Biochemist: This site on Rpo5, a subunit of archaeal DNA-directed RNA polymerase, mixes many acidic side chains with an exposed arginine and some nonpolar surface. How does a nanobody cover the greasy parts without stranding those charges away from water?

The target is: MSEEPETVQVFNVLNHELVPVHEVLDEDEAKALMARYGVKEDQLPKIQVADPAARAAGARPGDIIRVVRMSPTAGKAVAYRFVVEY

The starting nanobody is: QVQLVESGGGVVQAGGSLRLSCAASGSTISGKYLAWYRQAPGNVRRLVAAIGRIFDSTNYEDSVRGRFTISRDNAENTVSLQMNSLKPEDTAIYYCNVSSYIKGTGRYLDSWGQGTQVTVSS

Predicted starting complex, target first:
Amino acid sequence: MSEEPETVQVFNVLNHELVPVHEVLDEDEAKALMARYGVKEDQLPKIQVADPAARAAGARPGDIIRVVRMSPTAGKAVAYRFVVEY
Amino acid sequence: QVQLVESGGGVVQAGGSLRLSCAASGSTISGKYLAWYRQAPGNVRRLVAAIGRIFDSTNYEDSVRGRFTISRDNAENTVSLQMNSLKPEDTAIYYCNVSSYIKGTGRYLDSWGQGTQVTVSS
Repeated sequence: MSEEPETVQVFNVLNHELVPVHEVLDEDEAKALMARYGVKEDQLPKIQVADPAARAAGARPGDIIRVVRMSPTAGKAVAYRFVVEY
Repeated sequence: QVQLVESGGGVVQAGGSLRLSCAASGSTISGKYLAWYRQAPGNVRRLVAAIGRIFDSTNYEDSVRGRFTISRDNAENTVSLQMNSLKPEDTAIYYCNVSSYIKGTGRYLDSWGQGTQVTVSS
């Protein structure tokens, strides 16, 4: 996706269609994630609380965000990020 | 829903220490976002320190990092702020904040204490 020939124009078009959905996990979802994977704070990739997607999700430092990407060609991809400030 | 009462504020010399305490009632603080904010005269209320909901990760404003320590005590249902090496610029009203995330809304529901004055003289 990021390898498109006209980066600026391609990003503008794809931003509307491929912008990942960012959602803060509630306590039950976070517990389920931790139980399934045994995950600790240092094992999650980070996202800054100032990130526009994190701000739009209403995230605070210490939250876990689920990132869901939908692609016409690749289908659904799910990732998790730990919210930090700095 | 949760009621918060701050205590421990007062007047202290620069370089001194204070410990703020926030007693919660009506609901448990377990599993909730906990924070201290402060507001100096003529300024907006700003985050000082917070404890996240999931790993109890702590976050501090740059100007207080290394001097202030936020802690939670679920058994006593309290949140505390240990303030060391106090400076005149730390003078403010300090507010306790306890917040629950509301699934599906993208929002936190905040509860606030009444505030406690901290004054640091030079």

Structural biologist: Every structure and binding outcome here is computed, not measured. Numbering runs sequentially along each chain, not by an antibody scheme. Initially, the binder's CDR2 covers the target's M34, I64 and F82, while CDR3 meets its D26, E29 and R60. The best design so far is our baseline.

Biochemist: Does S57R, in CDR2, weaken or strengthen predicted binding?

Structural biologist: It weakens predicted binding. Serine only grazes the target's E41, G62 and F82. Arginine might seem a partner for that glutamate, but the variant has no reliable pose, so the cause is unclear. Serine stays.

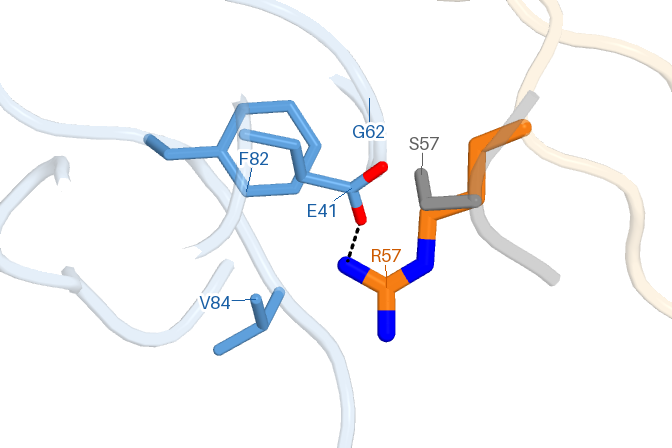
S57R near target E41, G62 and F82, with the old side chain gray, the new one orange and target residues blue. These views use one predicted model apiece and draw its polar contacts as dashes; the text counts only contacts that most of the models share.

Biochemist: Would you expect I54T, also in CDR2, to bind less well than the baseline?

Structural biologist: No, better binding is expected, and it becomes the baseline. Isoleucine lies against target A30, M34, D63 and I64. Threonine keeps M34 and I64 and hydrogen-bonds to the target's G62 backbone through both its side chain and its own backbone. That plausibly outweighs the salt bridge lost between binder K103 and target D26.

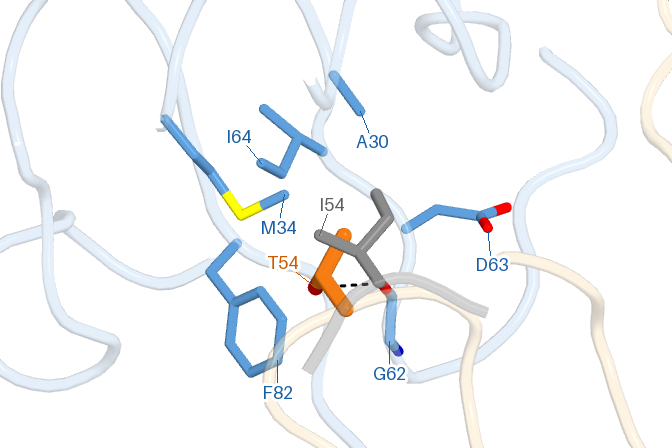
I54T with target A30, M34, G62, D63 and I64.

Biochemist: True or false: S57T would boost predicted affinity.

Structural biologist: False; predicted affinity falls sharply, so we drop it. Serine just brushes target G62 and F82, and with threonine the binder cannot be placed confidently. Such faint contacts don't explain why one methyl group costs so much.

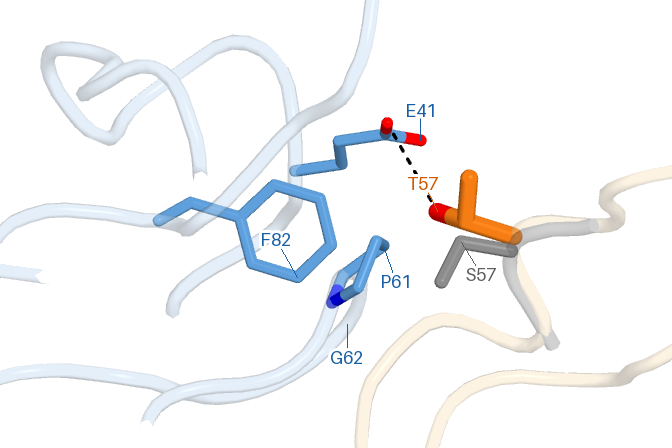
S57T with target E41, P61, G62 and F82.

Biochemist: If S57T/N59I/G106R were made, would it be expected to lose grip?

Structural biologist: No, its modelled grip tightens, and all three carry forward. The pose shifts, and T57 hydrogen-bonds to target E41 and touches F82. In CDR2, I59 trades asparagine's faint contact with target E85 for packing on P61 and F82. In CDR3, R106 forms a salt bridge with target E23, where glycine only skimmed A57 and G58. Binder T54 loses its bonds to target G62. No single mutation earns the credit, but the effect of S57T evidently depends on its company.

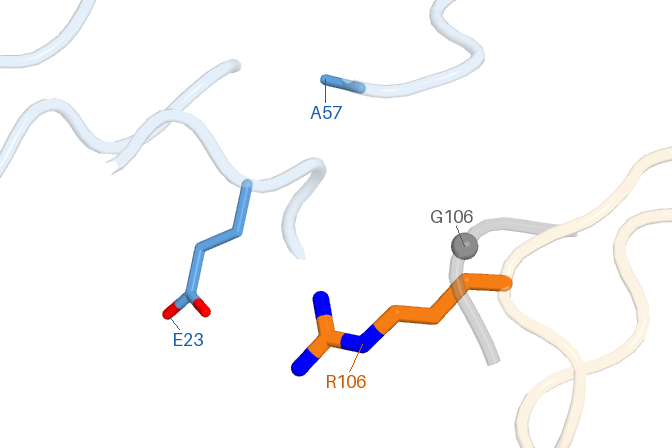
G106R with target E23 and A57.

Biochemist: Does T54L improve modelled recognition of the target?

Structural biologist: Yes, predicted recognition improves, giving a new baseline. In the shifted pose, threonine rests on target E27 and K31. Leucine reaches E27, A30, D63 and I64, and binder Y101 gains a hydrogen bond to the target's V24 backbone, though T57 loses its bond to target E41. With threonine's earlier hydrogen bonds already gone, a larger nonpolar side chain probably fills this spot better.

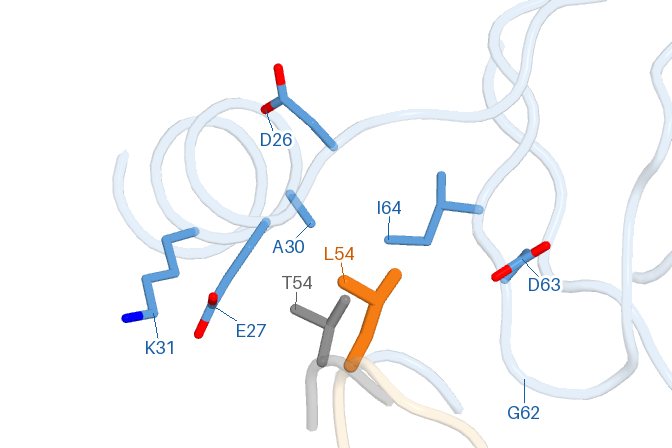
T54L with target E27, A30, K31, D63 and I64.

Biochemist: Does R53L/F55V/N97Q weaken or strengthen computed binding?

Structural biologist: It greatly weakens predicted binding, leaving no dependable pose. In the baseline's CDR2, R53 pairs with target D63 and bonds to the L25 backbone, while F55 covers target M34, E41, I64 and F82. N97, in CDR3, hardly reaches target R60. The CDR2 losses are the likelier causes, though this variant cannot separate them.

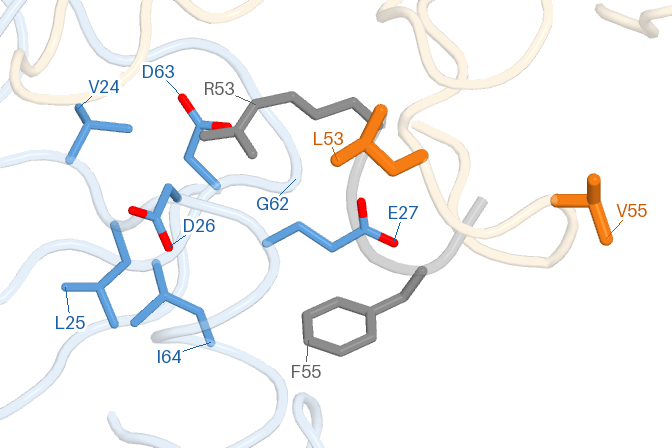
F55V and R53L laid onto the earlier pose, with target L25, D63 and I64.

Biochemist: Is G52S, in CDR2, predicted to bind less well than the baseline?

Structural biologist: No, comparable binding is predicted. Glycine skims target P61 and G62, and serine settles against G62. Meanwhile, binder T57 leaves target F82 and binder S99 loses its hydrogen bond to target R60. The changes may cancel, and we keep glycine.

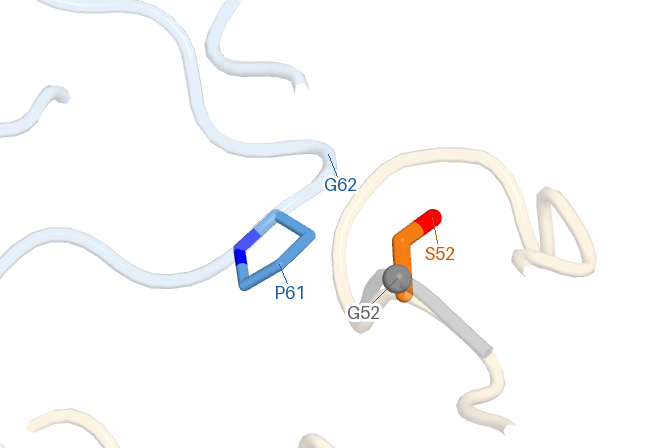
G52S with target P61 and G62.

Biochemist: True or false: F55V/I59N/K103N would raise predicted affinity.

Structural biologist: False; computed affinity drops steeply. V55 retains target E41 but loses M34, I64 and F82. N59 still touches target P61 and adds a bond to the E85 backbone, while N103 stays on target D26 but gives up lysine's salt bridge with D28. Lost nonpolar cover and lost charge pairing could both contribute. The baseline stands.

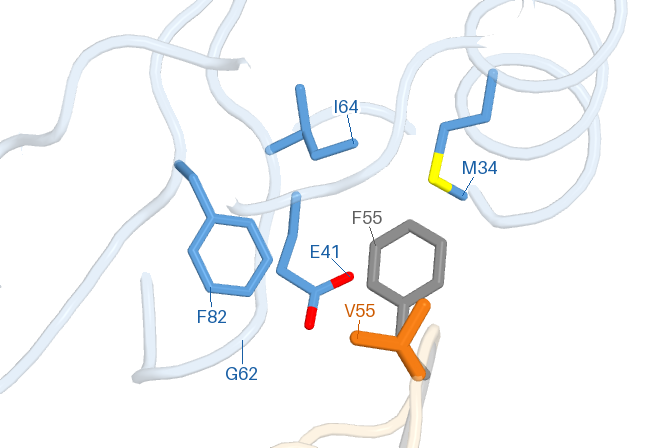
F55V with target M34, E41, I64 and F82.

Biochemist: Would Y33R/Y101R/R106G be expected to lose grip on the target?

Structural biologist: Yes, its predicted grip loosens greatly, and no trustworthy pose emerges. In the baseline, Y33 of CDR1 lies on target R60 and P61, Y101 on target V24 and D26, and R106 pairs with target E23 and E29. The new arginines apparently cannot make up for those contacts, however acidic the site.

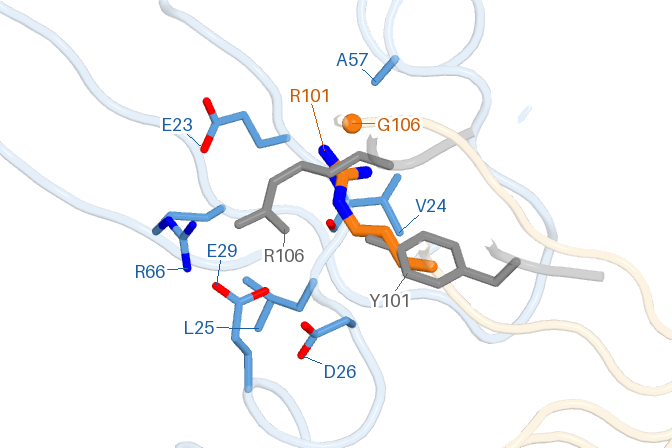
Y101R and R106G with target E23, V24, D26 and E29.

Biochemist: Does G52Y/L54T/K103R confer better predicted recognition?

Structural biologist: No, modelled recognition is much worse. Locally it looks reasonable: Y52 covers target P61, G62 and F82, T54 bonds to the target's G62 backbone, and R103 pairs with target D26 as well as D28. But the pose shifts, and binder L47, T57 and I59 lose their packing on target E85, F82 and P61, respectively. A bulky ring replacing glycine may displace its neighbours.

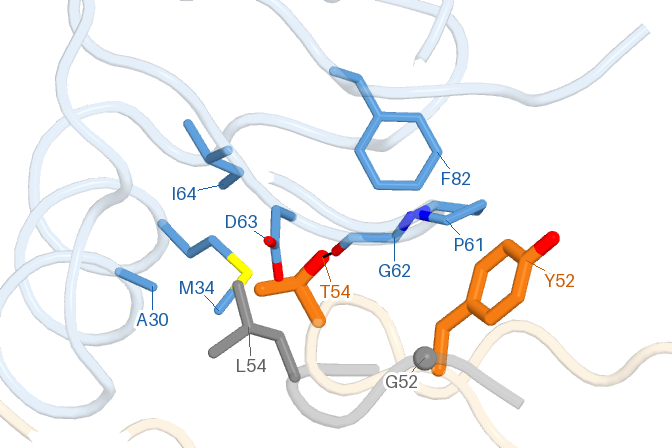
L54T and G52Y with target M34, P61, G62, I64 and F82.

Biochemist: Does S99A/S100T/L109E, all in CDR3, weaken or strengthen modelled binding?

Structural biologist: It strengthens predicted binding and becomes the baseline. A99 gives up serine's hydrogen bond to target R60, and positions 100 and 109 have no consistent target contact before or after. The contacts don't explain this gain.

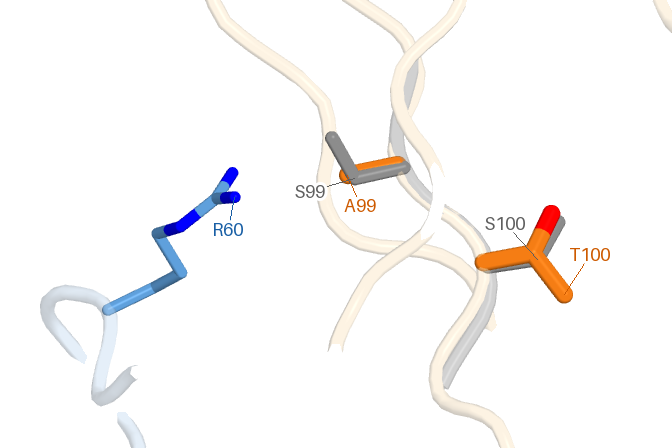
S99A and S100T with target R60.

Biochemist: Would you expect Y33D/Y101E/Y108E to bind less well?

Structural biologist: Yes, it is expected to bind far less well, with no convincing pose. Besides the rings at 33 and 101, this removes Y108 of CDR3, which lies against target R60 and hydrogen-bonds to D63. Three new carboxylates probably sacrifice packing and repel the acidic surface too.

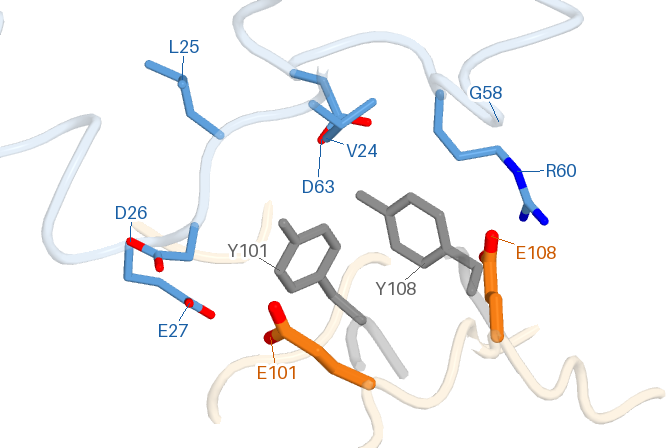
Y101E and Y108E laid onto the earlier pose, with target V24, D26, R60 and D63.

Biochemist: True or false: R106P would boost computed affinity.

Structural biologist: False; predicted affinity goes down. Despite sitting near the target's positive R66, arginine pairs with E29 and bonds to the V24 backbone. Proline makes no lasting contact, and neighbouring binder R107 loses its hydrogen bonds to the backbone of target A56 and A57, suggesting that the loop is disturbed as well.

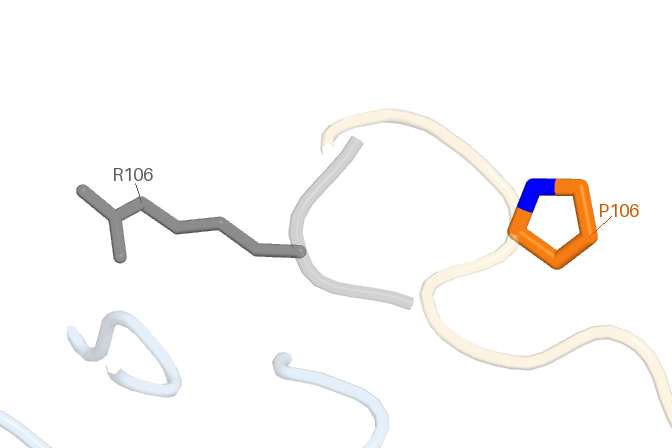
R106P, with the old binder laid onto the new pose.

Biochemist: If R53G were made, would it be expected to lose grip?

Structural biologist: Yes, its computed grip loosens severely. The salt bridge to target D63 and the bond to the L25 backbone vanish, leaving glycine scarcely touching G62. The pose shifts, and binder L54 comes off target E27, D63 and I64. Arginine therefore seems to anchor CDR2.

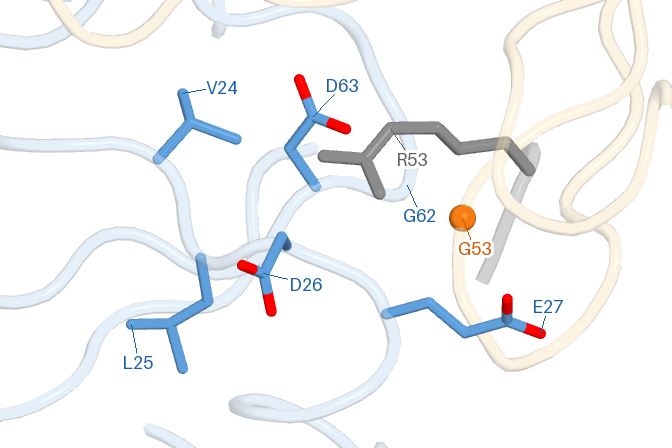
R53G with target L25, G62 and D63.

Biochemist: Does L54N/R106D/R107F improve modelled recognition?

Structural biologist: No, predicted recognition worsens greatly. N54 bonds to the target's G62 backbone but keeps only I64 of leucine's packing partners. D106 loses the links to target V24 and E29, and F107 those to target A56 and A57. Neither replacement side chain can donate hydrogen bonds as arginine does, which may be much of the cost.

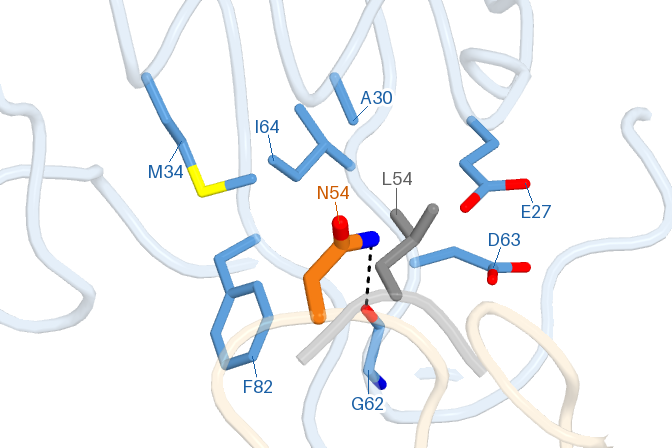
L54N with target E27, A30, G62, D63 and I64.

Biochemist: Does Y33L/L54K/N97Q weaken or strengthen predicted binding?

Structural biologist: It weakens modelled binding drastically, and the pose is uncertain. The variant removes the ring lying on target R60 and P61 and puts a charge where leucine meets target A30 and I64. Either could hurt, and N97Q cannot be cleared, although asparagine only brushes target R60.

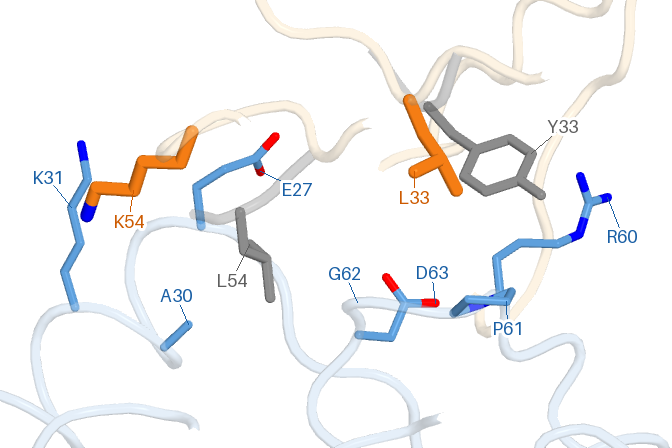
L54K and Y33L laid onto the earlier pose, with target E27, A30, R60 and P61.

Biochemist: Is Y33E expected to bind less well than the baseline?

Structural biologist: Yes, its predicted binding is weaker. Glutamate still touches target R60, but forms no salt bridge, loses P61 and sits near the like-charged D63. Reduced packing and repulsion are plausible reasons.

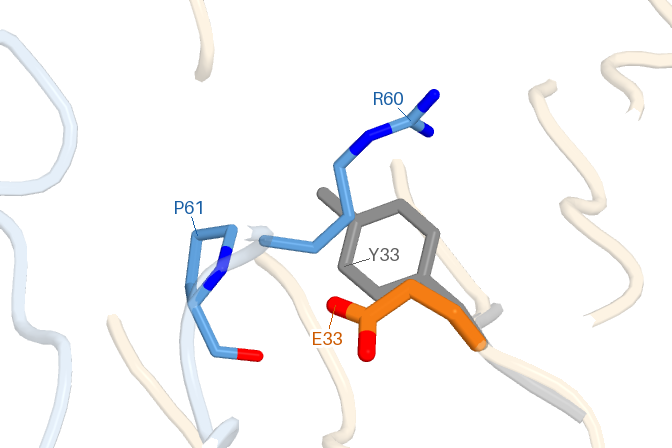
Y33E with target R60 and P61.

Biochemist: Which design comes out best overall?

Structural biologist: The one carrying I54L/S57T/N59I/S99A/S100T/G106R/L109E. It is predicted to bind far better than the start, with a confidently modelled interface.

Its sequence is: QVQLVESGGGVVQAGGSLRLSCAASGSTISGKYLAWYRQAPGNVRRLVAAIGRLFDTTIYEDSVRGRFTISRDNAENTVSLQMNSLKPEDTAIYYCNVATYIKGTRRYEDSWGQGTQVTVSS

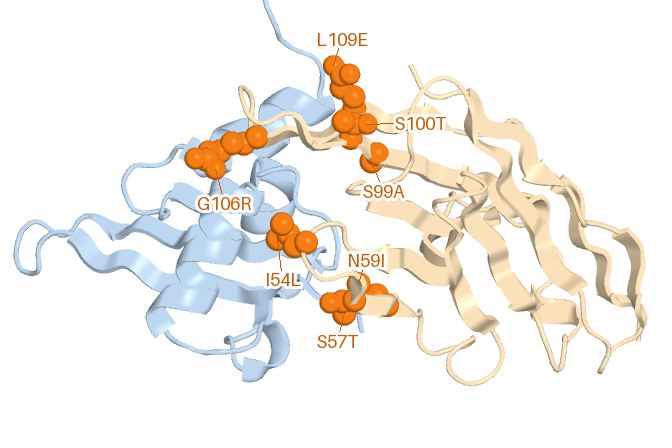
The final complex, with the target pale blue, the binder pale orange and side chains that differ from the start as orange spheres.

Biochemist: So what does this target want from a binder?

Structural biologist: The predictions favor arginines at binder positions 53 and 106, each joining a target carboxylate to nearby backbone, and tyrosine at 33 over target R60 and P61. Single mutations support all three, as well as leucine at 54 in the final pose, although threonine beats isoleucine there earlier.

Other preferences rest on contacts and combined mutations. In CDR2, F55 supplies a large ring for target M34, I64 and F82, with T57 and I59 packing alongside and a small residue at 52. In CDR3, Y101 and Y108 combine packing with hydrogen bonds, K103 meets target D26 and D28, R107 bonds to target backbone, and D110 pairs with target R60.

The predictions argue against trading the interface tyrosines for charged residues, stripping out the anchoring arginines, or enlarging S57 on its own. They favor positive charge placed where it has a specific partner, around an intact patch of nonpolar and aromatic packing.